Interviewer: How does a small protein grip a site where greasy side chains, spread over loops and helices, lie among charged groups? The target is a gammaproteobacterial adenine deaminase, possibly just one domain, and the binder has 65 residues.

Target: MPCNLRPGKRYRVIDVIHNELITHSHSSVYSENGFDRDDVSFIAVLERYGQRLAPACGLLGGFGLNEGALAATVSHDSHNIVVIGRSAEEMALAVNQVIQDGGGLCVVRNGQVQSHLPLPIAGLMSTDTAQLLAEQIDALKAAARECGPLPDEPFIQMAFLSLPVIPALKLTSQGLFDGEKFAFTTLEVTE

Starting binder: HNSYVPFAGLFEAYEAGKLDEFEDQFDRMEELAERIIAGEDDDIEELEDELRDIAADVLMRWALR

Predicted structure:
Amino acid sequence: MPCNLRPGKRYRVIDVIHNELITHSHSSVYSENGFDRDDVSFIAVLERYGQRLAPACGLLGGFGLNEGALAATVSHDSHNIVVIGRSAEEMALAVNQVIQDGGGLCVVRNGQVQSHLPLPIAGLMSTDTAQLLAEQIDALKAAARECGPLPDEPFIQMAFLSLPVIPALKLTSQGLFDGEKFAFTTLEVTE
Amino acid sequence: HNSYVPFAGLFEAYEAGKLDEFEDQFDRMEELAERIIAGEDDDIEELEDELRDIAADVLMRWALR
Repeated sequence: MPCNLRPGKRYRVIDVIHNELITHSHSSVYSENGFDRDDVSFIAVLERYGQRLAPACGLLGGFGLNEGALAATVSHDSHNIVVIGRSAEEMALAVNQVIQDGGGLCVVRNGQVQSHLPLPIAGLMSTDTAQLLAEQIDALKAAARECGPLPDEPFIQMAFLSLPVIPALKLTSQGLFDGEKFAFTTLEVTE
Repeated sequence: HNSYVPFAGLFEAYEAGKLDEFEDQFDRMEELAERIIAGEDDDIEELEDELRDIAADVLMRWALR
């Protein structure tokens, strides 16, 4: 379990609108049989240099990830990795690959890294030729599409899930942020 | 140093010429990348931070237009 969820509780969900930067803030009840929705995956934001011991964790709905995990270095906060996934094991594998690469993008499925793209210059740029990079991006997107019906640009969409200035609900390295109230909030919904 | 292609998420838009308004920003990012790879500067982390700041600004402005 990537997040410490307890059965019988309601948790906030970052609901993705495909190919849009804004999200909805909704919720889902967690039970012994999982969530009361079938489209919930985990999302985490980690600092690349280990300044925080624990990742910030949240729930993501509507992204279209049916299996596996995706990890990416984010452009707007140079020290962070965003990872989404269905299991802690696959999410860790994706994050570890991005760390090993010195920054980049990664797709994990069936417990294995299916495709990864090192971006060693600041976590954003490659030294490979434009032709080779295009081939690597195509392979990465093909691998990602095998994980489910994702947005057209899943890694761009992921980058904006951690940008709190864009409403409604986003996940930062410091926690879950409610952009409408301009304040951090809790994962568990309490009345 | 064969290609300092802007971050992979905008690669197709960059190749299609859809990011021409950011030409100066991409020129600066390439200059920073060349200096980072050359390793001749004293504080590579500062260069990387500037590169990331420019990239974040481009991505934000492109997405919000």

Designer: Burying nonpolar surface usually helps, provided the shapes fit and polar groups find partners. This binder offers an N-terminal loop and three helices, and every mutation is on its chain. All structures and outcomes here are computed, so real binding may differ.

Interviewer: What's the likely effect of Ala8Val, Leu10Phe and Glu48Ile?

Designer: Likely no real change, so the start remains the best design so far. Ala8 touches target Ile137, while valine also reaches Leu105, Leu117, Leu119 and Leu133. Phe10 settles against target Ile156, and Ile48 stays on Ala122. Binder Arg52 loses its hydrogen bond to target Ala122, perhaps offsetting the extra packing.

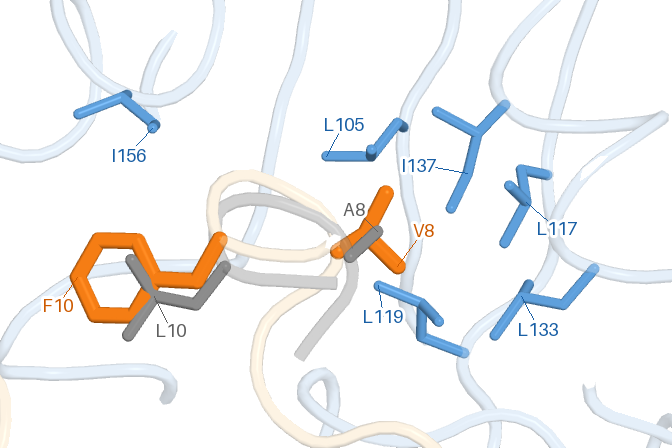
Ala8Val and Leu10Phe near target Leu119, Ile137 and Ile156, with old side chains gray, new ones orange and target residues blue. In every panel, a dashed line is a polar contact in that particular model; a bond that most other predictions lack is treated as absent in the text.

Interviewer: True or false: Glu48Ala, Ala63Lys and Leu64Val would cost some binding.

Designer: True, by prediction, and the mutant has no reliable placement. Binder Ala63 and Leu64 originally meet target Leu21, with Ala63 also on Phe160. Lysine's charge may suit that oily patch poorly, but the mutations aren't separated.

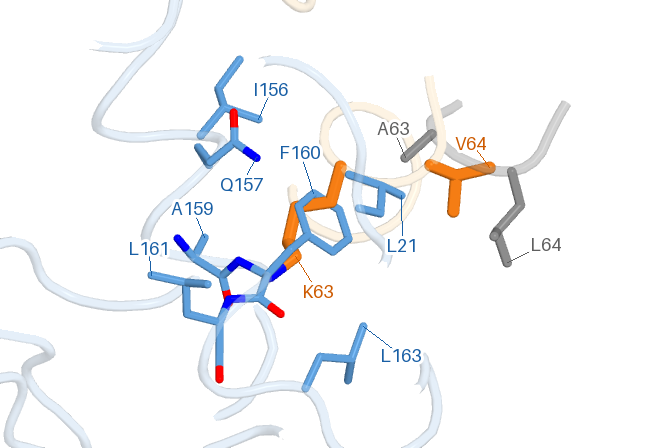
Ala63Lys and Leu64Val laid onto the earlier pose, near target Leu21 and Phe160.

Interviewer: With Ile37Ala, Glu48Asp and Leu51Ile, is binding tighter or looser?

Designer: Looser, the model predicts, with no dependable pose. The original side chains cover target Ile121, Ala122, Leu124, Met125 and Thr127. Shortening two and rebranching the third could weaken that cover.

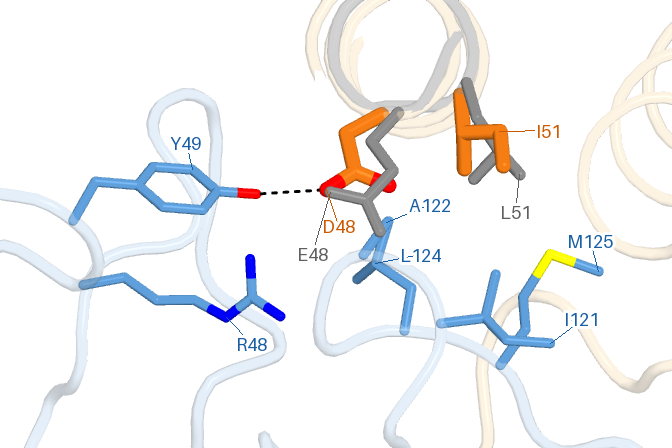
Leu51Ile and Glu48Asp beside target Ala122, Leu124 and Met125.

Interviewer: Explain what Tyr4Ser and Leu64Phe do.

Designer: They impair predicted binding and leave the docking uncertain. Serine gives up the ring that rests on target Ile121, while phenylalanine adds bulk where leucine meets target Leu21. Either could be responsible.

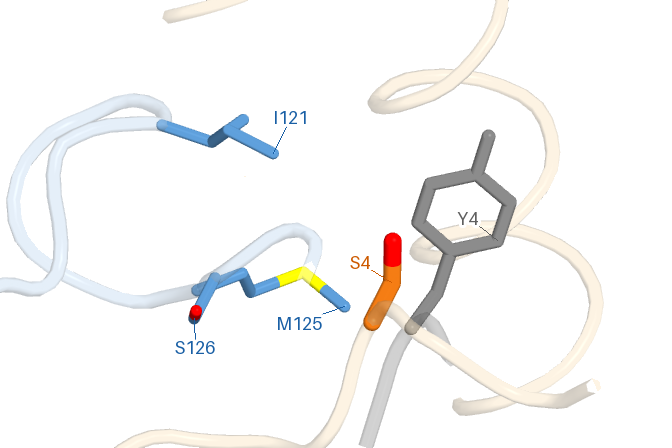
Tyr4Ser near target Ile121, Met125 and Ser126.

Interviewer: With Glu48Lys and Ala56Gly, would the binder hold on more firmly?

Designer: No, about as firmly in the model. Lys48 touches target Ala122 just as glutamate does, suggesting that charge matters little there. Gly56 gives up alanine's contact with target His76 and only grazes Ser75.

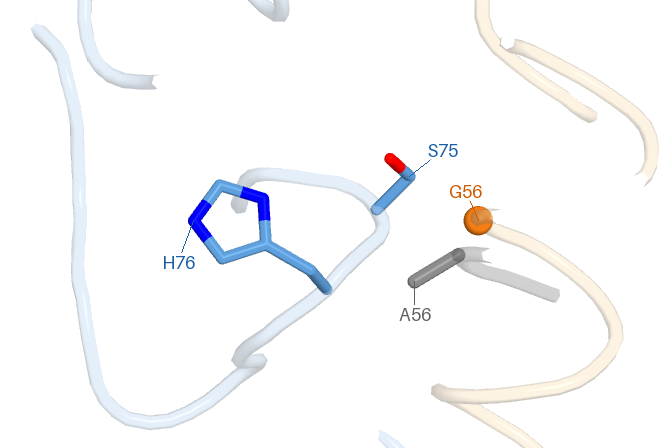
Ala56Gly beside target Ser75 and His76.

Interviewer: Do His1Trp, Tyr4Glu and Arg52Gln weaken or strengthen binding?

Designer: They weaken it in the prediction, and no convincing arrangement emerges. Binder His1 has no stable contact to lose. Tyr4, however, lies on target Ile121, and Arg52 lies along target Ser78 and Leu124 while bonding to Ala122's backbone. The smaller, polar replacements may not sustain those contacts.

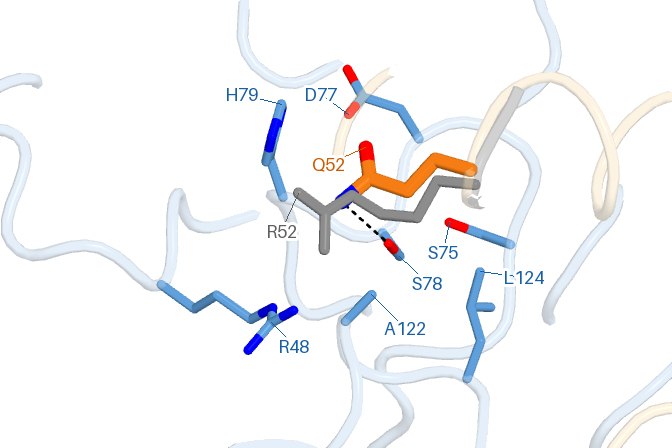
Arg52Gln among target Ser78, Ala122 and Leu124.

Interviewer: What should we expect from Gly9Asp and Glu48Lys?

Designer: Likely a loss in binding, without a trustworthy pose. Lys48 is tolerated alongside Gly56, so suspicion falls on Asp9. The original glycine skims target Glu153 and Ile156, where a carboxylate would face a like charge and a nonpolar neighbor.

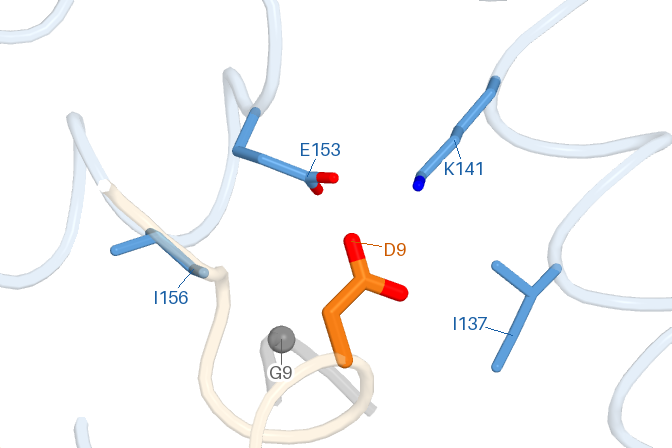
Gly9Asp laid onto the earlier pose, near target Glu153 and Ile156.

Interviewer: True or false: Ser3Tyr and Arg52Tyr would cost binding.

Designer: False; predicted binding is retained, and the start still stands. Tyr3 trades serine's hydrogen bonds to target Asp128 and Ala130 for contact with Ile121 and Thr127. Tyr52 removes a positive charge near target Arg48 and bonds to the backbone of Thr73 and Ser75 instead of Ala122. These look like even exchanges.

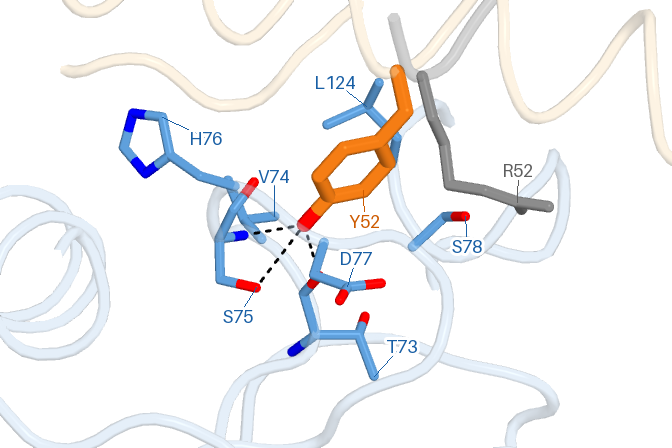
Arg52Tyr beside target Thr73, Ser75 and Leu124.

Interviewer: Is binding tighter or looser with Val5His and Arg52His?

Designer: Neither; it is predicted to be about the same. His5 keeps valine's contact with target Leu133 and adds Ala130. His52 preserves the hydrogen bond to target Ala122, but binder Phe7 slips off target Leu124.

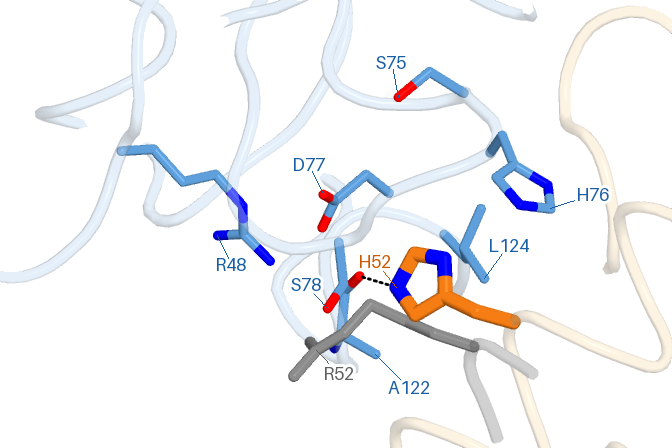
Arg52His near target Asp77, Ser78, Ala122 and Leu124.

Interviewer: What do Pro6His and Gly9Leu do?

Designer: They greatly enhance predicted binding, making this the best design so far. Both original residues hardly reach the target. His6 now forms a backbone-to-backbone hydrogen bond with target Ser126, bonds to Asp128's backbone and touches Ala130 and Leu133. Leu9 nestles against target Phe155 and Ile156, and binder Ala8 pairs its backbone with target Leu124. Replacing proline frees a backbone NH, and leucine supplies nonpolar bulk that glycine lacks. Together they plausibly reseat the loop.

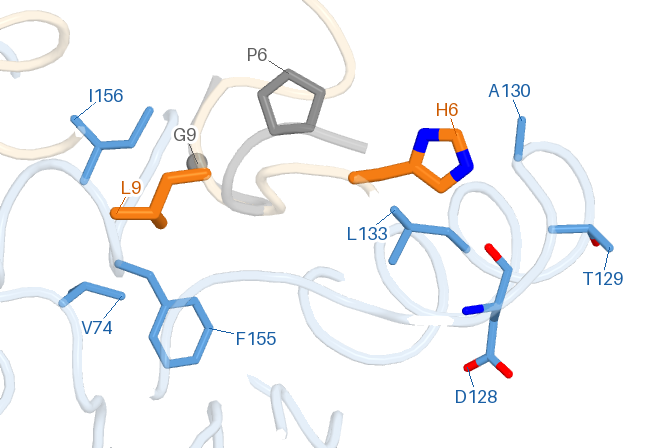
Pro6His and Gly9Leu with target Asp128, Leu133, Phe155 and Ile156.

Interviewer: Would adding Phe7Met, Ala8Leu and Arg52Phe give a firmer hold?

Designer: No, a far weaker one is predicted, with no settled pose. Binder Phe7, Ala8 and Arg52 all engage target Leu124, and Arg52 also hydrogen-bonds to target Ser78, which a phenyl ring cannot do. Leu8 might crowd the newly seated loop, though no single mutation can be blamed.

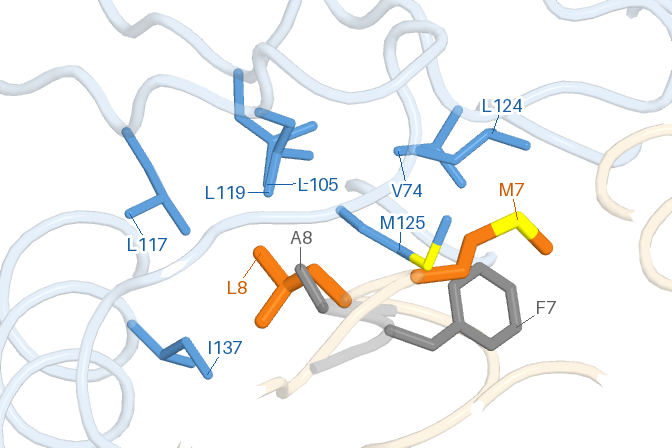
Ala8Leu and Phe7Met near target Leu119, Leu124 and Met125.

Interviewer: Do Ala8Pro and Ala56Phe weaken or strengthen binding?

Designer: They strengthen it in the model, and this becomes the best design so far. Pro8 forfeits alanine's backbone bond to target Leu124, but keeps Leu119 and adds Leu117, Ser126 and Leu133. Where Ala56 meets only target His76, phenylalanine also spans Val74, Ser75, Ala159 and Phe160. The added burial probably outweighs the lost bond, and proline may stiffen the loop.

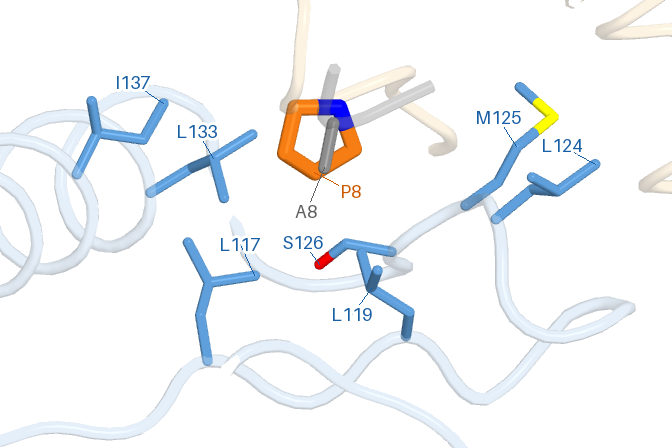
Ala8Pro among target Leu117, Leu119, Ser126 and Leu133.

Interviewer: What's the likely effect of Leu10Tyr, Phe11Leu and Glu12Arg?

Designer: Likely a large loss. Tyr10 finds no lasting partner, and Leu11 loses phenylalanine's reach to target Ile137. Arg12 swaps a salt bridge with target Lys141 for one with Asp138, escaping glutamate's nearby like charges. That looks sensible, yet doesn't rescue the mutant. The missing ring may matter more.

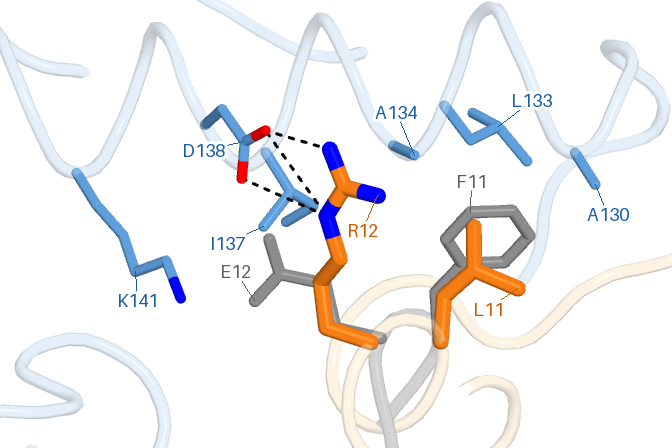
Phe11Leu and Glu12Arg facing target Ile137, Asp138 and Lys141.

Interviewer: True or false: Arg52Tyr with Asp53Ser would cost binding.

Designer: True, predicted binding falls. Tyr52 bonds to the backbone of target Thr73 and Ala122 but loses arginine's contact with His76, while Ser53 loses aspartate's faint touch there. The contacts don't clearly explain the drop, and Tyr52 is tolerated alongside Tyr3 in the starting binder.

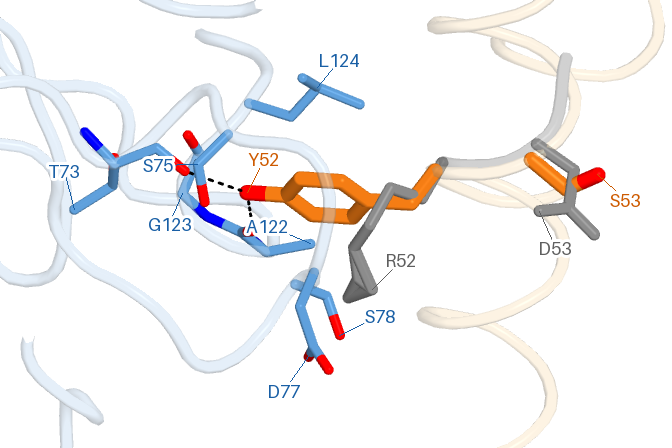
Arg52Tyr and Asp53Ser near target Thr73, Ser78 and Ala122.

Interviewer: Tighter or looser with Phe7Tyr and Phe11Asn?

Designer: Looser, by prediction. Tyr7 merely brushes target Leu124 and Met125, where phenylalanine sits snugly. Small, polar Asn11 all but abandons the target helix carrying Ala130, Leu133, Ala134 and Ile137. Both changes appear to uncover nonpolar surface.

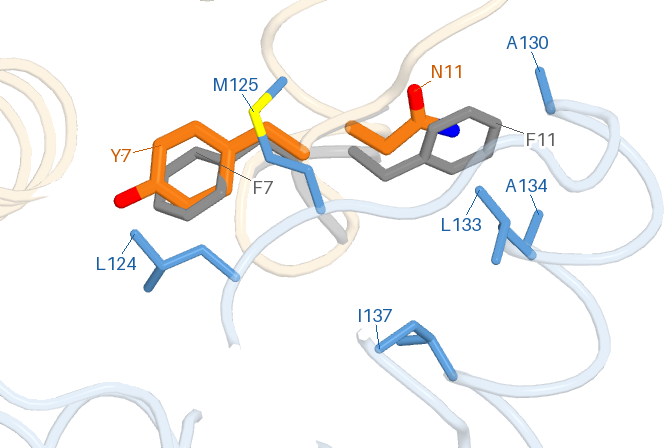
Phe11Asn and Phe7Tyr near target Leu124, Met125, Leu133 and Ile137.

Interviewer: Explain what Phe7Ala, Leu9Gln and Ala33Gly do.

Designer: They severely impair predicted binding. Ala7 and Gly33 largely withdraw from target Leu124, Met125 and Ile121. Gln9 keeps leucine's neighbors, target Val74, Phe155 and Ile156, but puts a polar amide among them, which is probably costly. Glycine may also destabilize the binder's second helix.

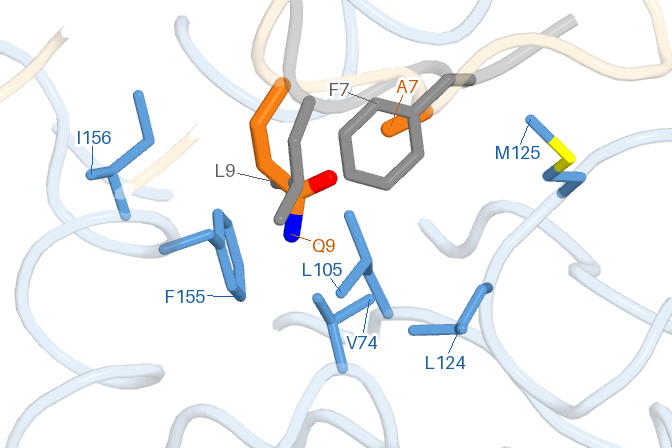
Leu9Gln and Phe7Ala with target Val74, Leu124, Phe155 and Ile156.

Interviewer: Would Tyr4Lys, Val5Tyr and Ala63Val give a firmer hold?

Designer: Yes, the prediction is firmer, and all three are kept. Position 4 hardly touches the target before or after, and Val63 meets target Leu21 as alanine does. Tyr5 exchanges valine's contact with target Met125 for Ile121 and Thr127, while binder Pro8 gains target Ile137. The new ring is a plausible contributor, though it isn't tested alone.

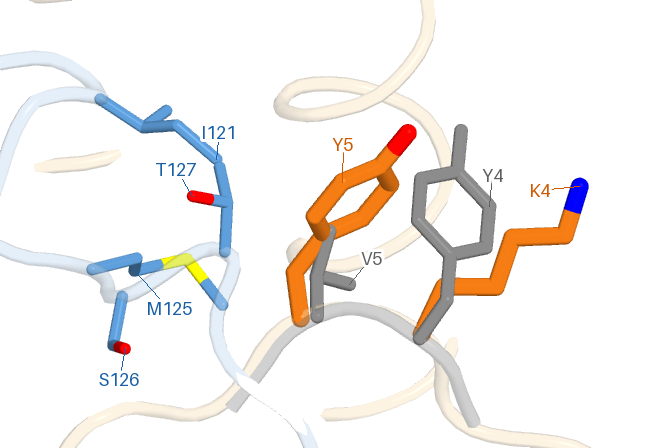
Val5Tyr and Tyr4Lys near target Ile121, Met125 and Thr127.

Interviewer: Which design comes out best overall?

Designer: That last mutant, carrying Tyr4Lys, Val5Tyr, Pro6His, Ala8Pro, Gly9Leu, Ala56Phe and Ala63Val. It is predicted to bind far better than the start, with a confidently modelled interface.

Final binder: HNSKYHFPLLFEAYEAGKLDEFEDQFDRMEELAERIIAGEDDDIEELEDELRDIAFDVLMRWVLR

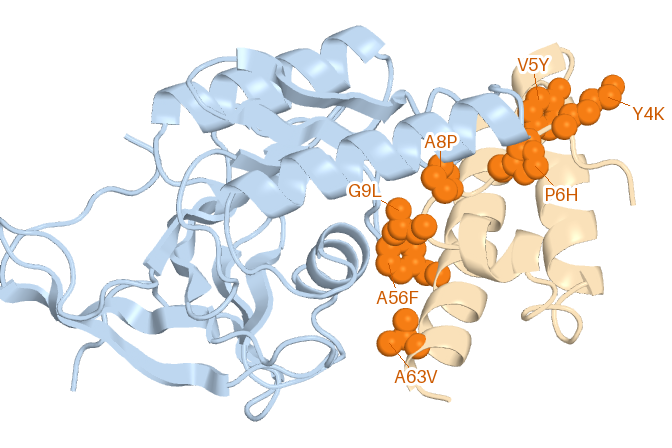
The final complex, with the target pale blue, the binder pale orange and side chains that differ from the start as orange spheres.

Interviewer: So what does this target want from a binder?

Designer: The predictions favor a closely fitted, largely nonpolar loop anchored through its backbone. Binder His6 pairs with target Ser126, compact Pro8 sits among target Leu117, Leu119, Leu133 and Ile137, and Leu9 fills the patch at target Phe155 and Ile156. They favor aromatic rings around that core: binder Tyr5 on target Ile121, Phe7 on Leu124, Phe11 along the helix bearing Ile137, and Phe56 between His76 and Phe160.

The binder's helices add nonpolar support, with Met29 and Leu51 on target Met125, Ile37 on Ile121, and Val63 and Leu64 on Leu21. Arginine is a reasonable choice at binder position 52, offering both packing and hydrogen bonding, while position 48 tolerates lysine or isoleucine.

Since the mutations come in groups, the warnings are inferences. The predictions disfavor polar or charged side chains at binder position 9, replacing Phe7 or Phe11, lysine at 63, and trimming the residues that cover target Ile121 and Met125. An extra contact or a better-matched charge doesn't guarantee a predicted gain.